Target, a circadian clock KaiB family protein from an Actinomycetota bacterium (possibly a single domain of it): MNVGDEMATYSYRIYVVANRPSSRAALDNLRALCEASVPGDYELEVVDVLHQPDRAEVARIMVTPTVVKLAPLPRRRVIGDLSDRRLAAIALDLFGHEDEATRGGMR

Starting binder, a 122-residue nanobody: QVQLVESGGGSVQAGGSLRLSCAASGSIVIFNEMGWYRQAPGKQRELVAAIRDGGTTKYADFVKGRFTISRDNAKNTVYLQMNSLKPEDTAVYYCKAILNLGPSPRSRIVYWGQGTQVTVSS

Backbone model:
């Protein structure tokens, strides 16, 4: 099976306002989480809500940054900059098999 | 923060031409792929043309040689020259840019522009 060879299995969209520190932090944290958990198999889509307000409105984005897991199902939605990486990893179905669950293991 | 800004859309009569531009700002990164997609009302967004950083191009079948994609890496800009336009080409045209993250080409970040309207009347 080579479905992953053509398309990423994990797909996330992040809604941001460009140049805000929390938006940059959220994107950085999301990239780090994906790289730790599903390296080589993720796609991140960035939507600037000031540049694409209709996409944010359709998705009912009330606060930025907001991260949405689009694939694989089920969909997940997390508000904030993902600074607590262990909680963010759990909420976004991004976990590695690092040692201890209590330490999270995500970076 | 990367932003993609499209320009060059507008209204034209069938048989006419338009040149779309999409400039990336906020970073000097060279994208691994840039391209154009379009979406007509009630339809899904579909690929029109894409071009890789090495120059390799890809076109949707409906283009049939009427459109030409090109890029200027120094300006971080992709262009779509659209000739012999038909009413069915009427749509919002969106720029897409892809940046590979790390050694795997499947790990990537995708940016979209706001879109530019193209209207072709007969």
């Amino acid at each position: 099976m080579n479905v992953g060879d053509e398309m990423a299995t994990y797909s996330y969209r992040i809604y941001v306002v460009a140049n805000r520190p929390s938006s940059r932090a959220a994107l950085d944290n999301l990239r780090a989480l994906c790289e730790a958990s599903v390296p080589g198999d993720y796609e991140l889509e960035v939507v600037d809500v000031l540049h694409q307000p209709d996409r944010a409105e359709v998705a009912r984005i009330m606060v930025t940054p907001t991260v949405v897991k689009l694939a694989p199902l089920p969909r997940r939605r997390v508000i904030g900059d993902l600074s607590d990486r262990r909680l963010a990893a759990i909420a976004l179905d991004l976990f590695g098999h690092e040692d201890e669950a209590t330490r999270g293991g995500m970076r | 923060q990367v932003q993609l800004v499209e320009s060059g859309g507008g209204s034209v009569q069938a048989g006419g031409s338009l040149r779309l531009s999409c400039a990336a700002s906020g970073s000097i990164v060279i994208f691994n792929e840039m391209g154009w997609y379009r979406q007509a009302p009630g339809k899904q967004r579909e690929l029109v043309a894409a071009i890789r950083d090495g120059g390799t191009t890809k076109y949707a079948d409906f283009v049939k040689g009427r459109f030409t994609i090109s890029r200027d890496n120094a300006k971080n800009t992709v262009y779509l020259q659209m000739n012999s336009l038909k009413p069915e080409d009427t749509a919002v045209y969106y720029c897409k840019a892809i940046l590979n993250l790390g050694p795997s080409p499947r790990s990537r970040i995708v940016y979209w522009g706001q879109g530019t309207q193209v209207t072709v009347s007969s």

The site centred on the target strand from Tyr42 to Val46, which the binder's CDR3 joined through backbone hydrogen bonds from Arg108 and Val110. Earlier CDR3 residues met target Arg31, Gly40 and Tyr42, while the framework reached Ala18, Glu45, Asp48, His51 and Gln52. Numbering is sequential along each chain and follows no antibody scheme. All structures and binding effects here were computed, not measured.

The first mutant changed arginine 106 to serine and arginine 108 to proline, and was predicted to bind worse than the starting design. It could not be placed reliably on the target. Binder Arg108 had made backbone hydrogen bonds with target Tyr42 and Leu44 and a salt bridge with Glu43, whereas Arg106 had only grazed the surface. Proline lacks both the amide hydrogen and the charge, a plausible cause, though the mutations were not separated.

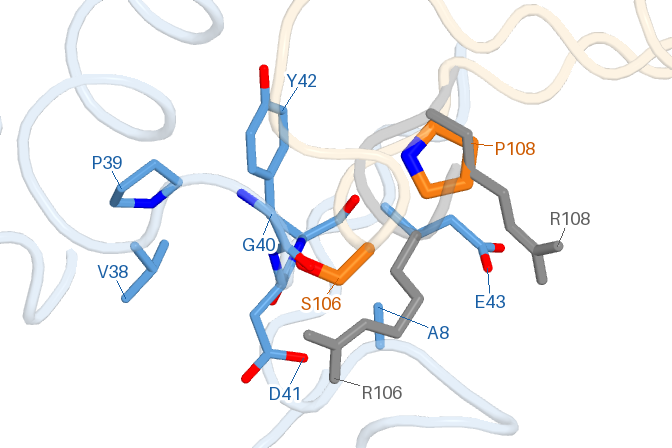
Arginine 106 to serine and arginine 108 to proline, overlaid on the earlier pose near target Gly40 to Glu43, with old side chains gray, new ones orange and target residues blue. Each close-up shows one of several predicted models, with close polar atoms joined by dashes; some don't hold up in repeat predictions, and the text doesn't count them.

Valine 29 to threonine, phenylalanine 31 to proline, glutamate 33 to valine and serine 107 to valine together left computed binding about level. Binder Val107 still lay against target Tyr42 and Gly40, but without the serine's hydrogen bond. In CDR1, only Val33 reached the target, brushing Val3. A new salt bridge from binder Arg106 to target Asp41 may have helped offset the losses. The starting design was kept.

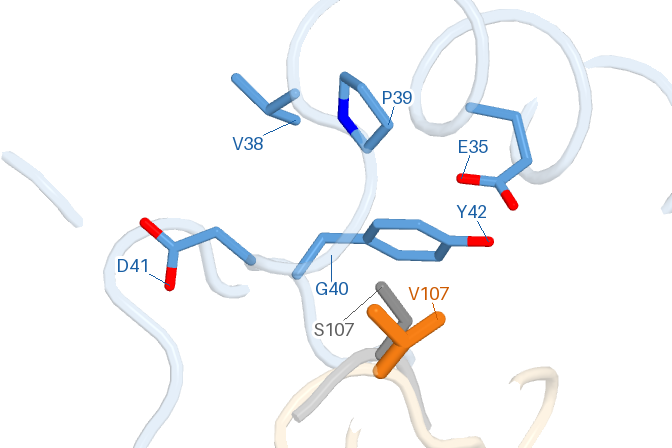
Serine 107 to valine, beside target Gly40, Asp41 and Tyr42.

With valine 29 to threonine, isoleucine 98 to methionine, asparagine 100 to leucine and arginine 108 to lysine, computed binding went up sharply. Binder Lys108 kept the strand pairing and the salt bridge to target Glu43, and added a hydrogen bond to the backbone of Glu6. Met98 lightly touched target Gly4, while Thr29 and Leu100 made no lasting contact. Binder Pro105 and Arg106 also settled against target Glu6 and Ala8. Engaging the target's N-terminal segment may explain the gain, but no single mutation could be credited. This became the best design so far.

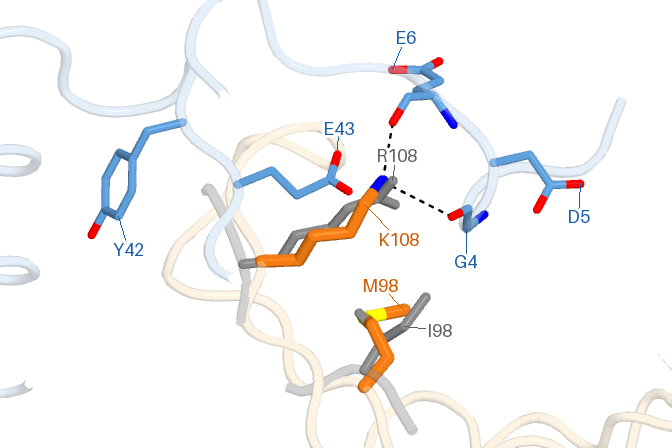
Arginine 108 to lysine and isoleucine 98 to methionine, with target Gly4 to Glu6, Tyr42 and Glu43.

Serine 107 to phenylalanine was predicted to weaken binding greatly relative to that design, and no dependable complex emerged. The binder's serine had nestled against the target, hydrogen bonding to the backbone of Gly40, Asp41 and Tyr42. Phenylalanine has no hydroxyl and was probably too bulky for so close a fit. It was not kept.

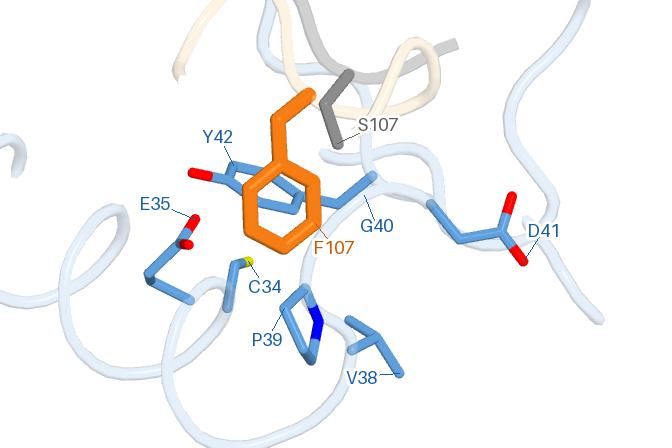
Serine 107 to phenylalanine, overlaid on the earlier pose by target Val38 to Tyr42.

Changing leucine 101 to arginine sent computed binding far down and left the binder's placement uncertain. The leucine had rested on target Tyr42, near Arg31. Arginine probably suited this spot poorly because it replaced a compact hydrophobic group with a positive charge close to another. The leucine stayed.

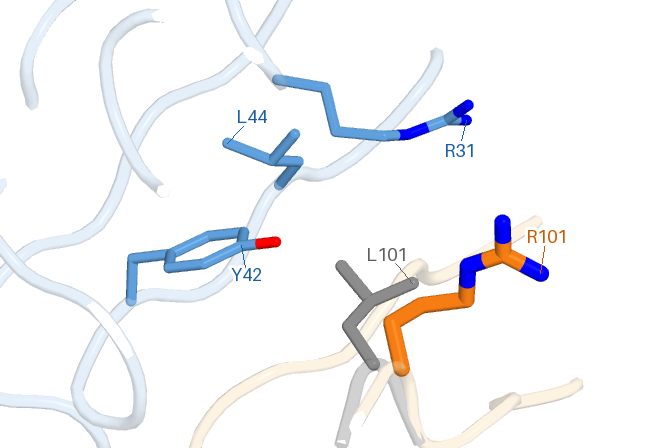
Leucine 101 to arginine, with target Arg31, Tyr42 and Leu44.

A mutant carrying leucine 101 to asparagine, proline 105 to arginine, arginine 106 to glutamine and tyrosine 111 to asparagine was predicted to bind much worse, again without a reliable pose. Binder Leu101 and Tyr111 had covered target Tyr42 and Val46, Pro105 had touched Glu6, and Arg106 had lain along Glu6 to Ala8 while forming a salt bridge with Asp41. Hydrophobic surface, loop rigidity and a charge pair were altered at once, so the cause remained open. The mutant was dropped.

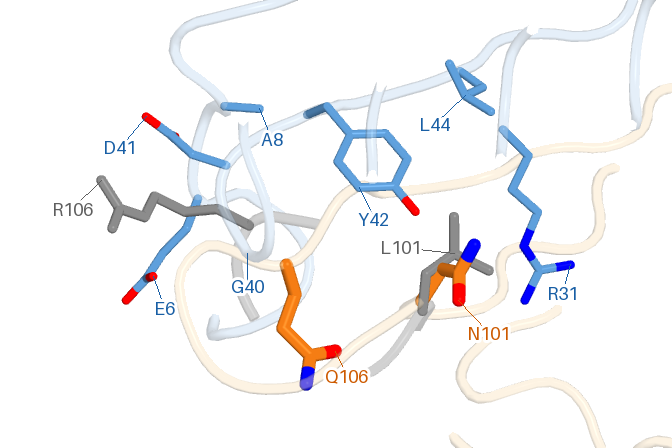
Arginine 106 to glutamine and leucine 101 to asparagine, overlaid on the earlier pose near target Glu6, Arg31, Asp41 and Tyr42.

Isoleucine 109 to threonine with valine 110 to threonine lowered computed binding steeply. Binder Thr110 preserved the backbone bonds to target Leu44 and Val46 and the contact with Glu45. Thr109, however, reached only Leu44, where isoleucine had also reached Leu27 and Val46. A new hydrogen bond from binder Tyr111 to target Arg31 did not compensate. Strand pairing apparently needed hydrophobic side chains to support it, and neither threonine was retained.

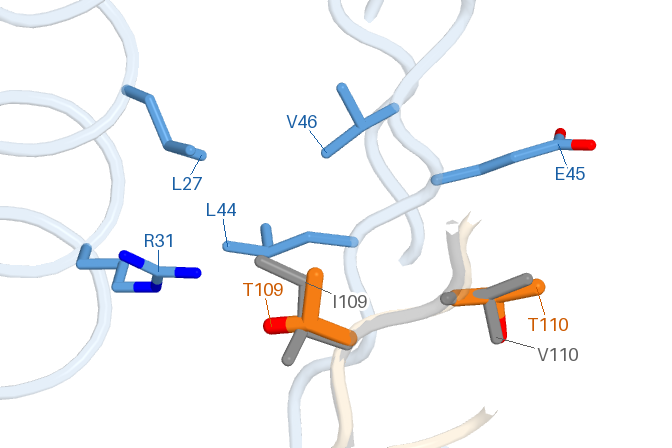
Isoleucine 109 and valine 110, each to threonine, with target Leu27 and Leu44 to Val46.

Leucine 101 to lysine, serine 104 to glycine, serine 107 to tyrosine and isoleucine 109 to asparagine were together predicted to weaken binding. The binder adopted a different pose, in which Lys101, Tyr107 and Asn109 had no stable contacts and Gly104 only skimmed target Tyr10 and Val38. Losing the serines' hydrogen bonds around target Gly40 and the hydrophobic cover of Tyr42 and Leu44 probably undid the original fit. None was carried forward.

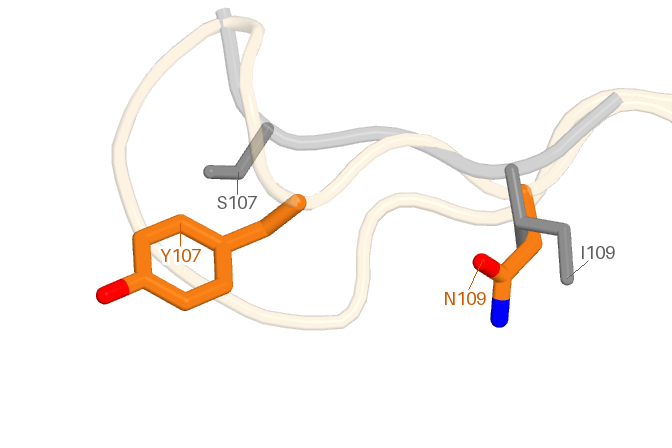
Serine 107 to tyrosine and isoleucine 109 to asparagine, with the earlier binder overlaid on the new pose and no target residue near enough to draw.

Computed binding fell a long way with arginine 52 to histidine and serine 104 to asparagine. Binder Arg52, in CDR2, had lain against target Asn2, whereas the shorter histidine only brushed Met1 and Val3. Asn104 kept the serine's contact and hydrogen bond with target Gly40. This pointed tentatively to position 52, but such modest contact changes did not fully explain the drop. The pair was discarded.

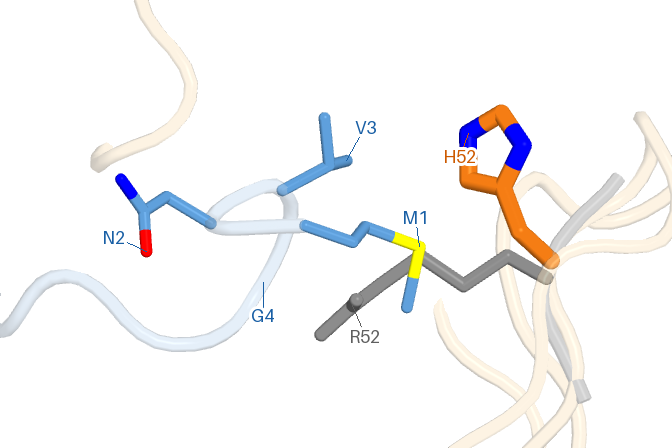
Arginine 52 to histidine, beside target Met1 to Gly4.

Threonine 56 to glycine made no real difference to computed binding. Neither residue at this CDR2 position held a contact with the target, so there was apparently little to lose. The best design so far kept its threonine.

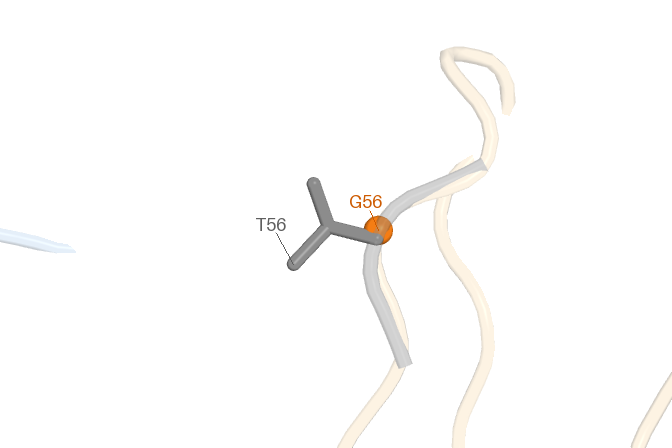
Threonine 56 to glycine, with no target residue near enough to draw.

After aspartate 53 to serine, predicted binding was essentially unchanged. This CDR2 position also stayed clear of the target before and after, and its negative charge seemed to matter little. The mutation was not adopted.

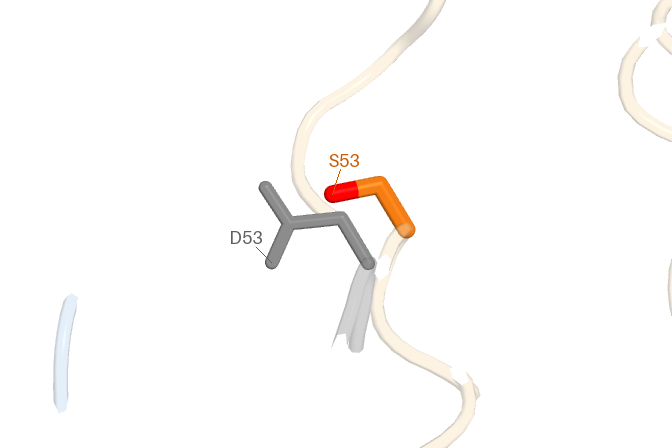
Aspartate 53 to serine, with no target residue within drawing range.

Combining arginine 52 to alanine with arginine 106 to phenylalanine gave a mutant predicted to bind far worse. No trustworthy pose was found. Binder Arg52 had contacted target Asn2, and Arg106 had spanned Glu6 to Ala8 and paired with Asp41. Removing two positive side chains from around this acidic region was a plausible cause, though either mutation might have sufficed. Both arginines stayed.

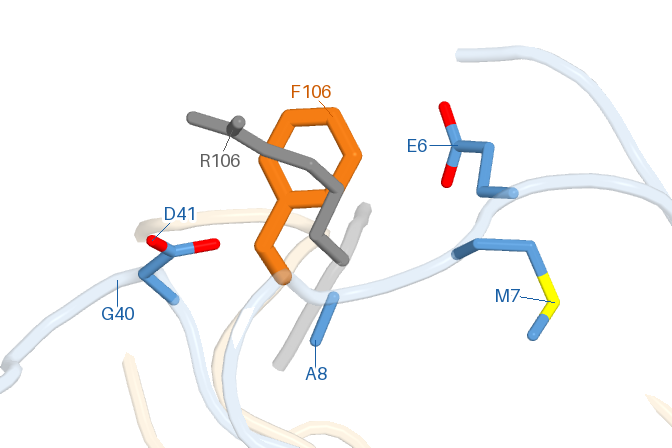
Arginine 106 to phenylalanine, with target Glu6 to Ala8, Gly40 and Asp41.

Glutamate 33 to valine, this time alone, was predicted to strengthen binding. The glutamate in CDR1 had made no lasting contact, but the valine sat against target Val3. Binder Lys58 also met Val3, Met98 closed onto Gly4, and Arg52 gained a hydrogen bond to the backbone of Asn2, although Ile109 lost touch with Leu27. A small hydrophobic side chain probably gave the target's N-terminus a better resting place than a carboxylate had. This mutant became the best design so far.

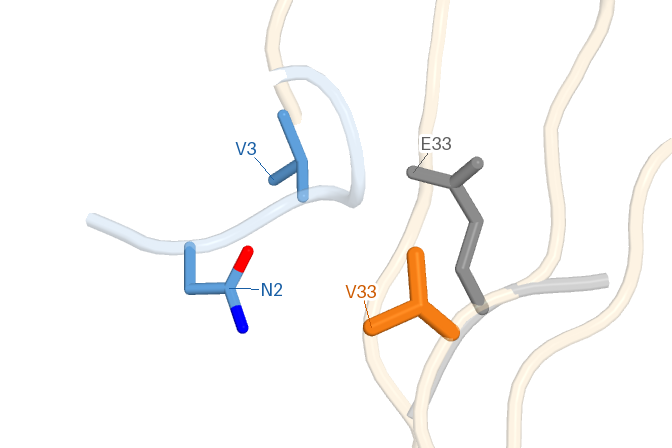
Glutamate 33 to valine, next to target Asn2 and Val3.

Lysine 96 to histidine, leucine 100 to phenylalanine, serine 104 to glycine and serine 107 to leucine drove computed binding far down from that level, leaving no convincing complex. Binder Lys96 and Leu100 had only grazed target Gly4 and Asn2, whereas both serines had hydrogen bonded to the backbone around Gly40. Leu107 was a reasonable suspect, given the result with phenylalanine there, but was not isolated. The set was dropped.

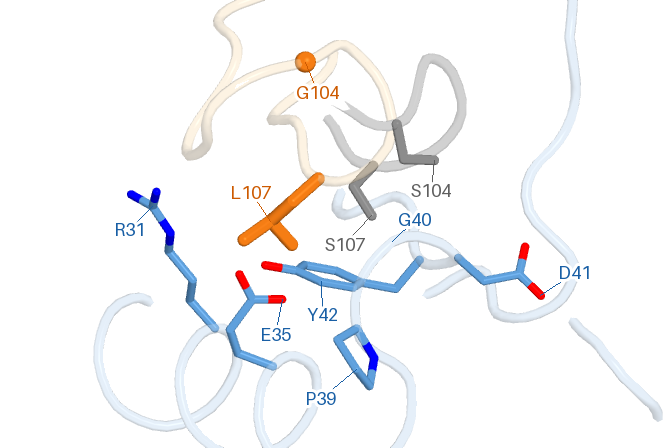
Serine 107 to leucine and serine 104 to glycine, overlaid on the earlier pose near target Pro39 to Tyr42.

The mutant with lysine 96 to asparagine and proline 105 to lysine was predicted to bind worse. Binder Lys105 touched target Glu6 in place of the proline's contact with Asn2, and Asn96 lost the faint contact with Gly4. Binder Arg52 also gave up its hydrogen bond to target Asn2, and Lys58 its contact with Val3 and salt bridge with Asp5. The hold on the N-terminus seemed to have loosened, so neither mutation was kept.

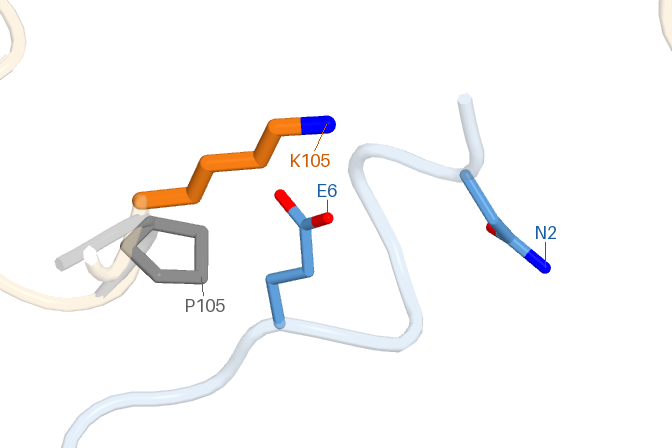
Proline 105 to lysine, with target Asn2 and Glu6.

Arginine 106 to leucine plus serine 107 to aspartate was predicted to weaken binding severely, and the binder could not be positioned with confidence. Leucine could not replace the salt bridge to target Asp41. Aspartate put a negative charge near that same residue and against backbone to which the serine had hydrogen bonded. Both changes may have contributed, and both were set aside.

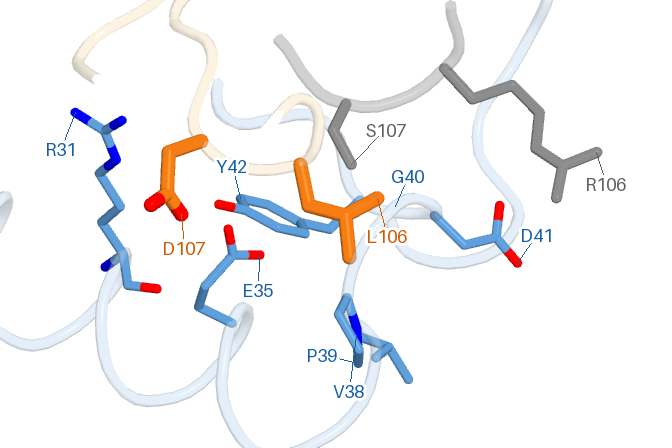
Arginine 106 to leucine and serine 107 to aspartate, overlaid on the earlier pose by target Val38 to Tyr42.

Computed binding went up with asparagine 32 to aspartate and threonine 56 to glycine. Binder position 32 made no stable contact in either form, and Gly56 touched target Met1 less than the threonine had. Around them, binder Arg52 gained a contact with Met1, Leu100 moved against Asn2, and the backbone of Ser104 hydrogen bonded to Asn2. The benefit may therefore have been an indirect resettling of the target's N-terminus. Gly56 alone had been neutral, but in a design lacking Val33, so the credit could not be assigned. The pair entered the best design so far.

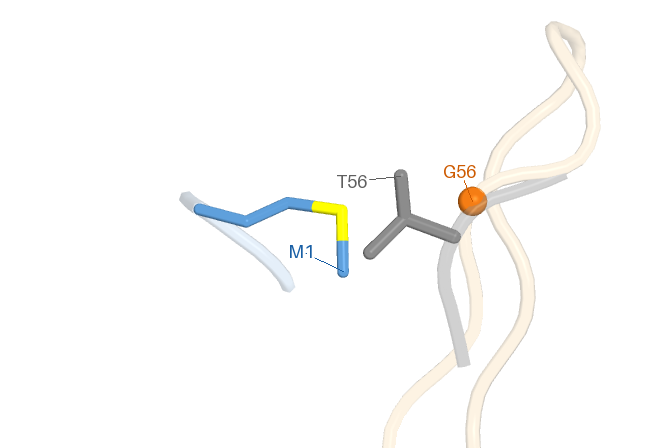
Threonine 56 to glycine, beside target Met1.

Lysine 58 to phenylalanine with methionine 98 to valine brought computed binding down. Binder Phe58 kept the contact with target Val3 and added Met1, but lost the salt bridge to Asp5. Val98 still touched target Gly4, while binder Ser104 lost its hydrogen bond to Asn2. The added hydrophobic contact apparently did not repay the polar losses, and the pair was not kept.

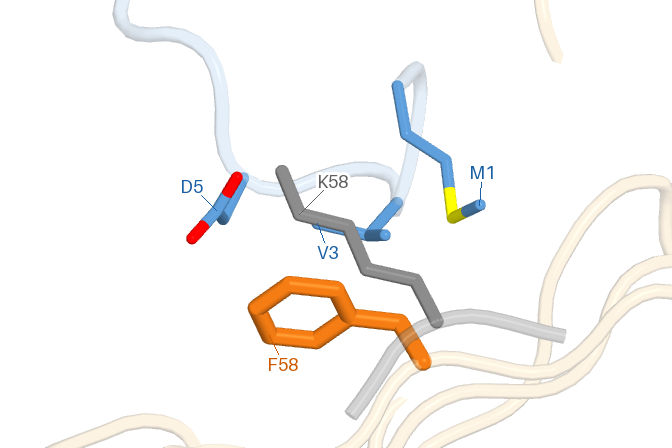
Lysine 58 to phenylalanine, with target Met1, Val3 and Asp5.

The best design overall carried Thr29, Asp32, Val33, Gly56, Met98, Leu100 and Lys108. It was predicted to bind far better than the starting nanobody, with a confidently modelled interface.

Final binder: QVQLVESGGGSVQAGGSLRLSCAASGSITIFDVMGWYRQAPGKQRELVAAIRDGGGTKYADFVKGRFTISRDNAKNTVYLQMNSLKPEDTAVYYCKAMLLLGPSPRSKIVYWGQGTQVTVSS

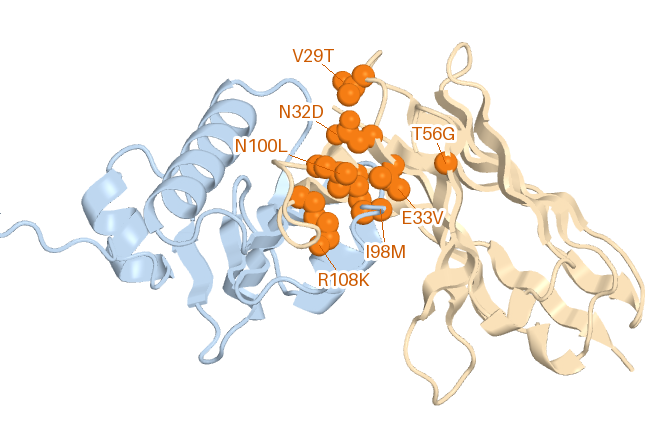
The whole final complex, with the target pale blue, the binder pale orange and side chains that differ from the start as orange spheres.

Overall, the predictions favored a binder that paired with the target's Tyr42 to Val46 strand and also held its N-terminal segment. Along the strand, they favored a positive residue at binder position 108 facing target Glu43, with hydrophobic Leu101, Ile109, Val110 and Tyr111 alongside. The target loop at Gly40 and Asp41 suited a hydrogen-bonding residue at 104, arginine at 106 and a small residue at 107, where serine served well and valine was tolerated in one combination. At the N-terminus, they favored binder Val33 against target Val3, Arg52 reaching Met1 and Asn2, and Lys58 pairing with Asp5.

The clearest things to avoid were arginine at binder position 101 and a bulky ring at 107, each tested alone. Evidence from combined mutants also argued against proline at 108, polar residues at 109 and 110, aspartate at 107, and replacing Arg52, Lys58, Pro105 or Arg106.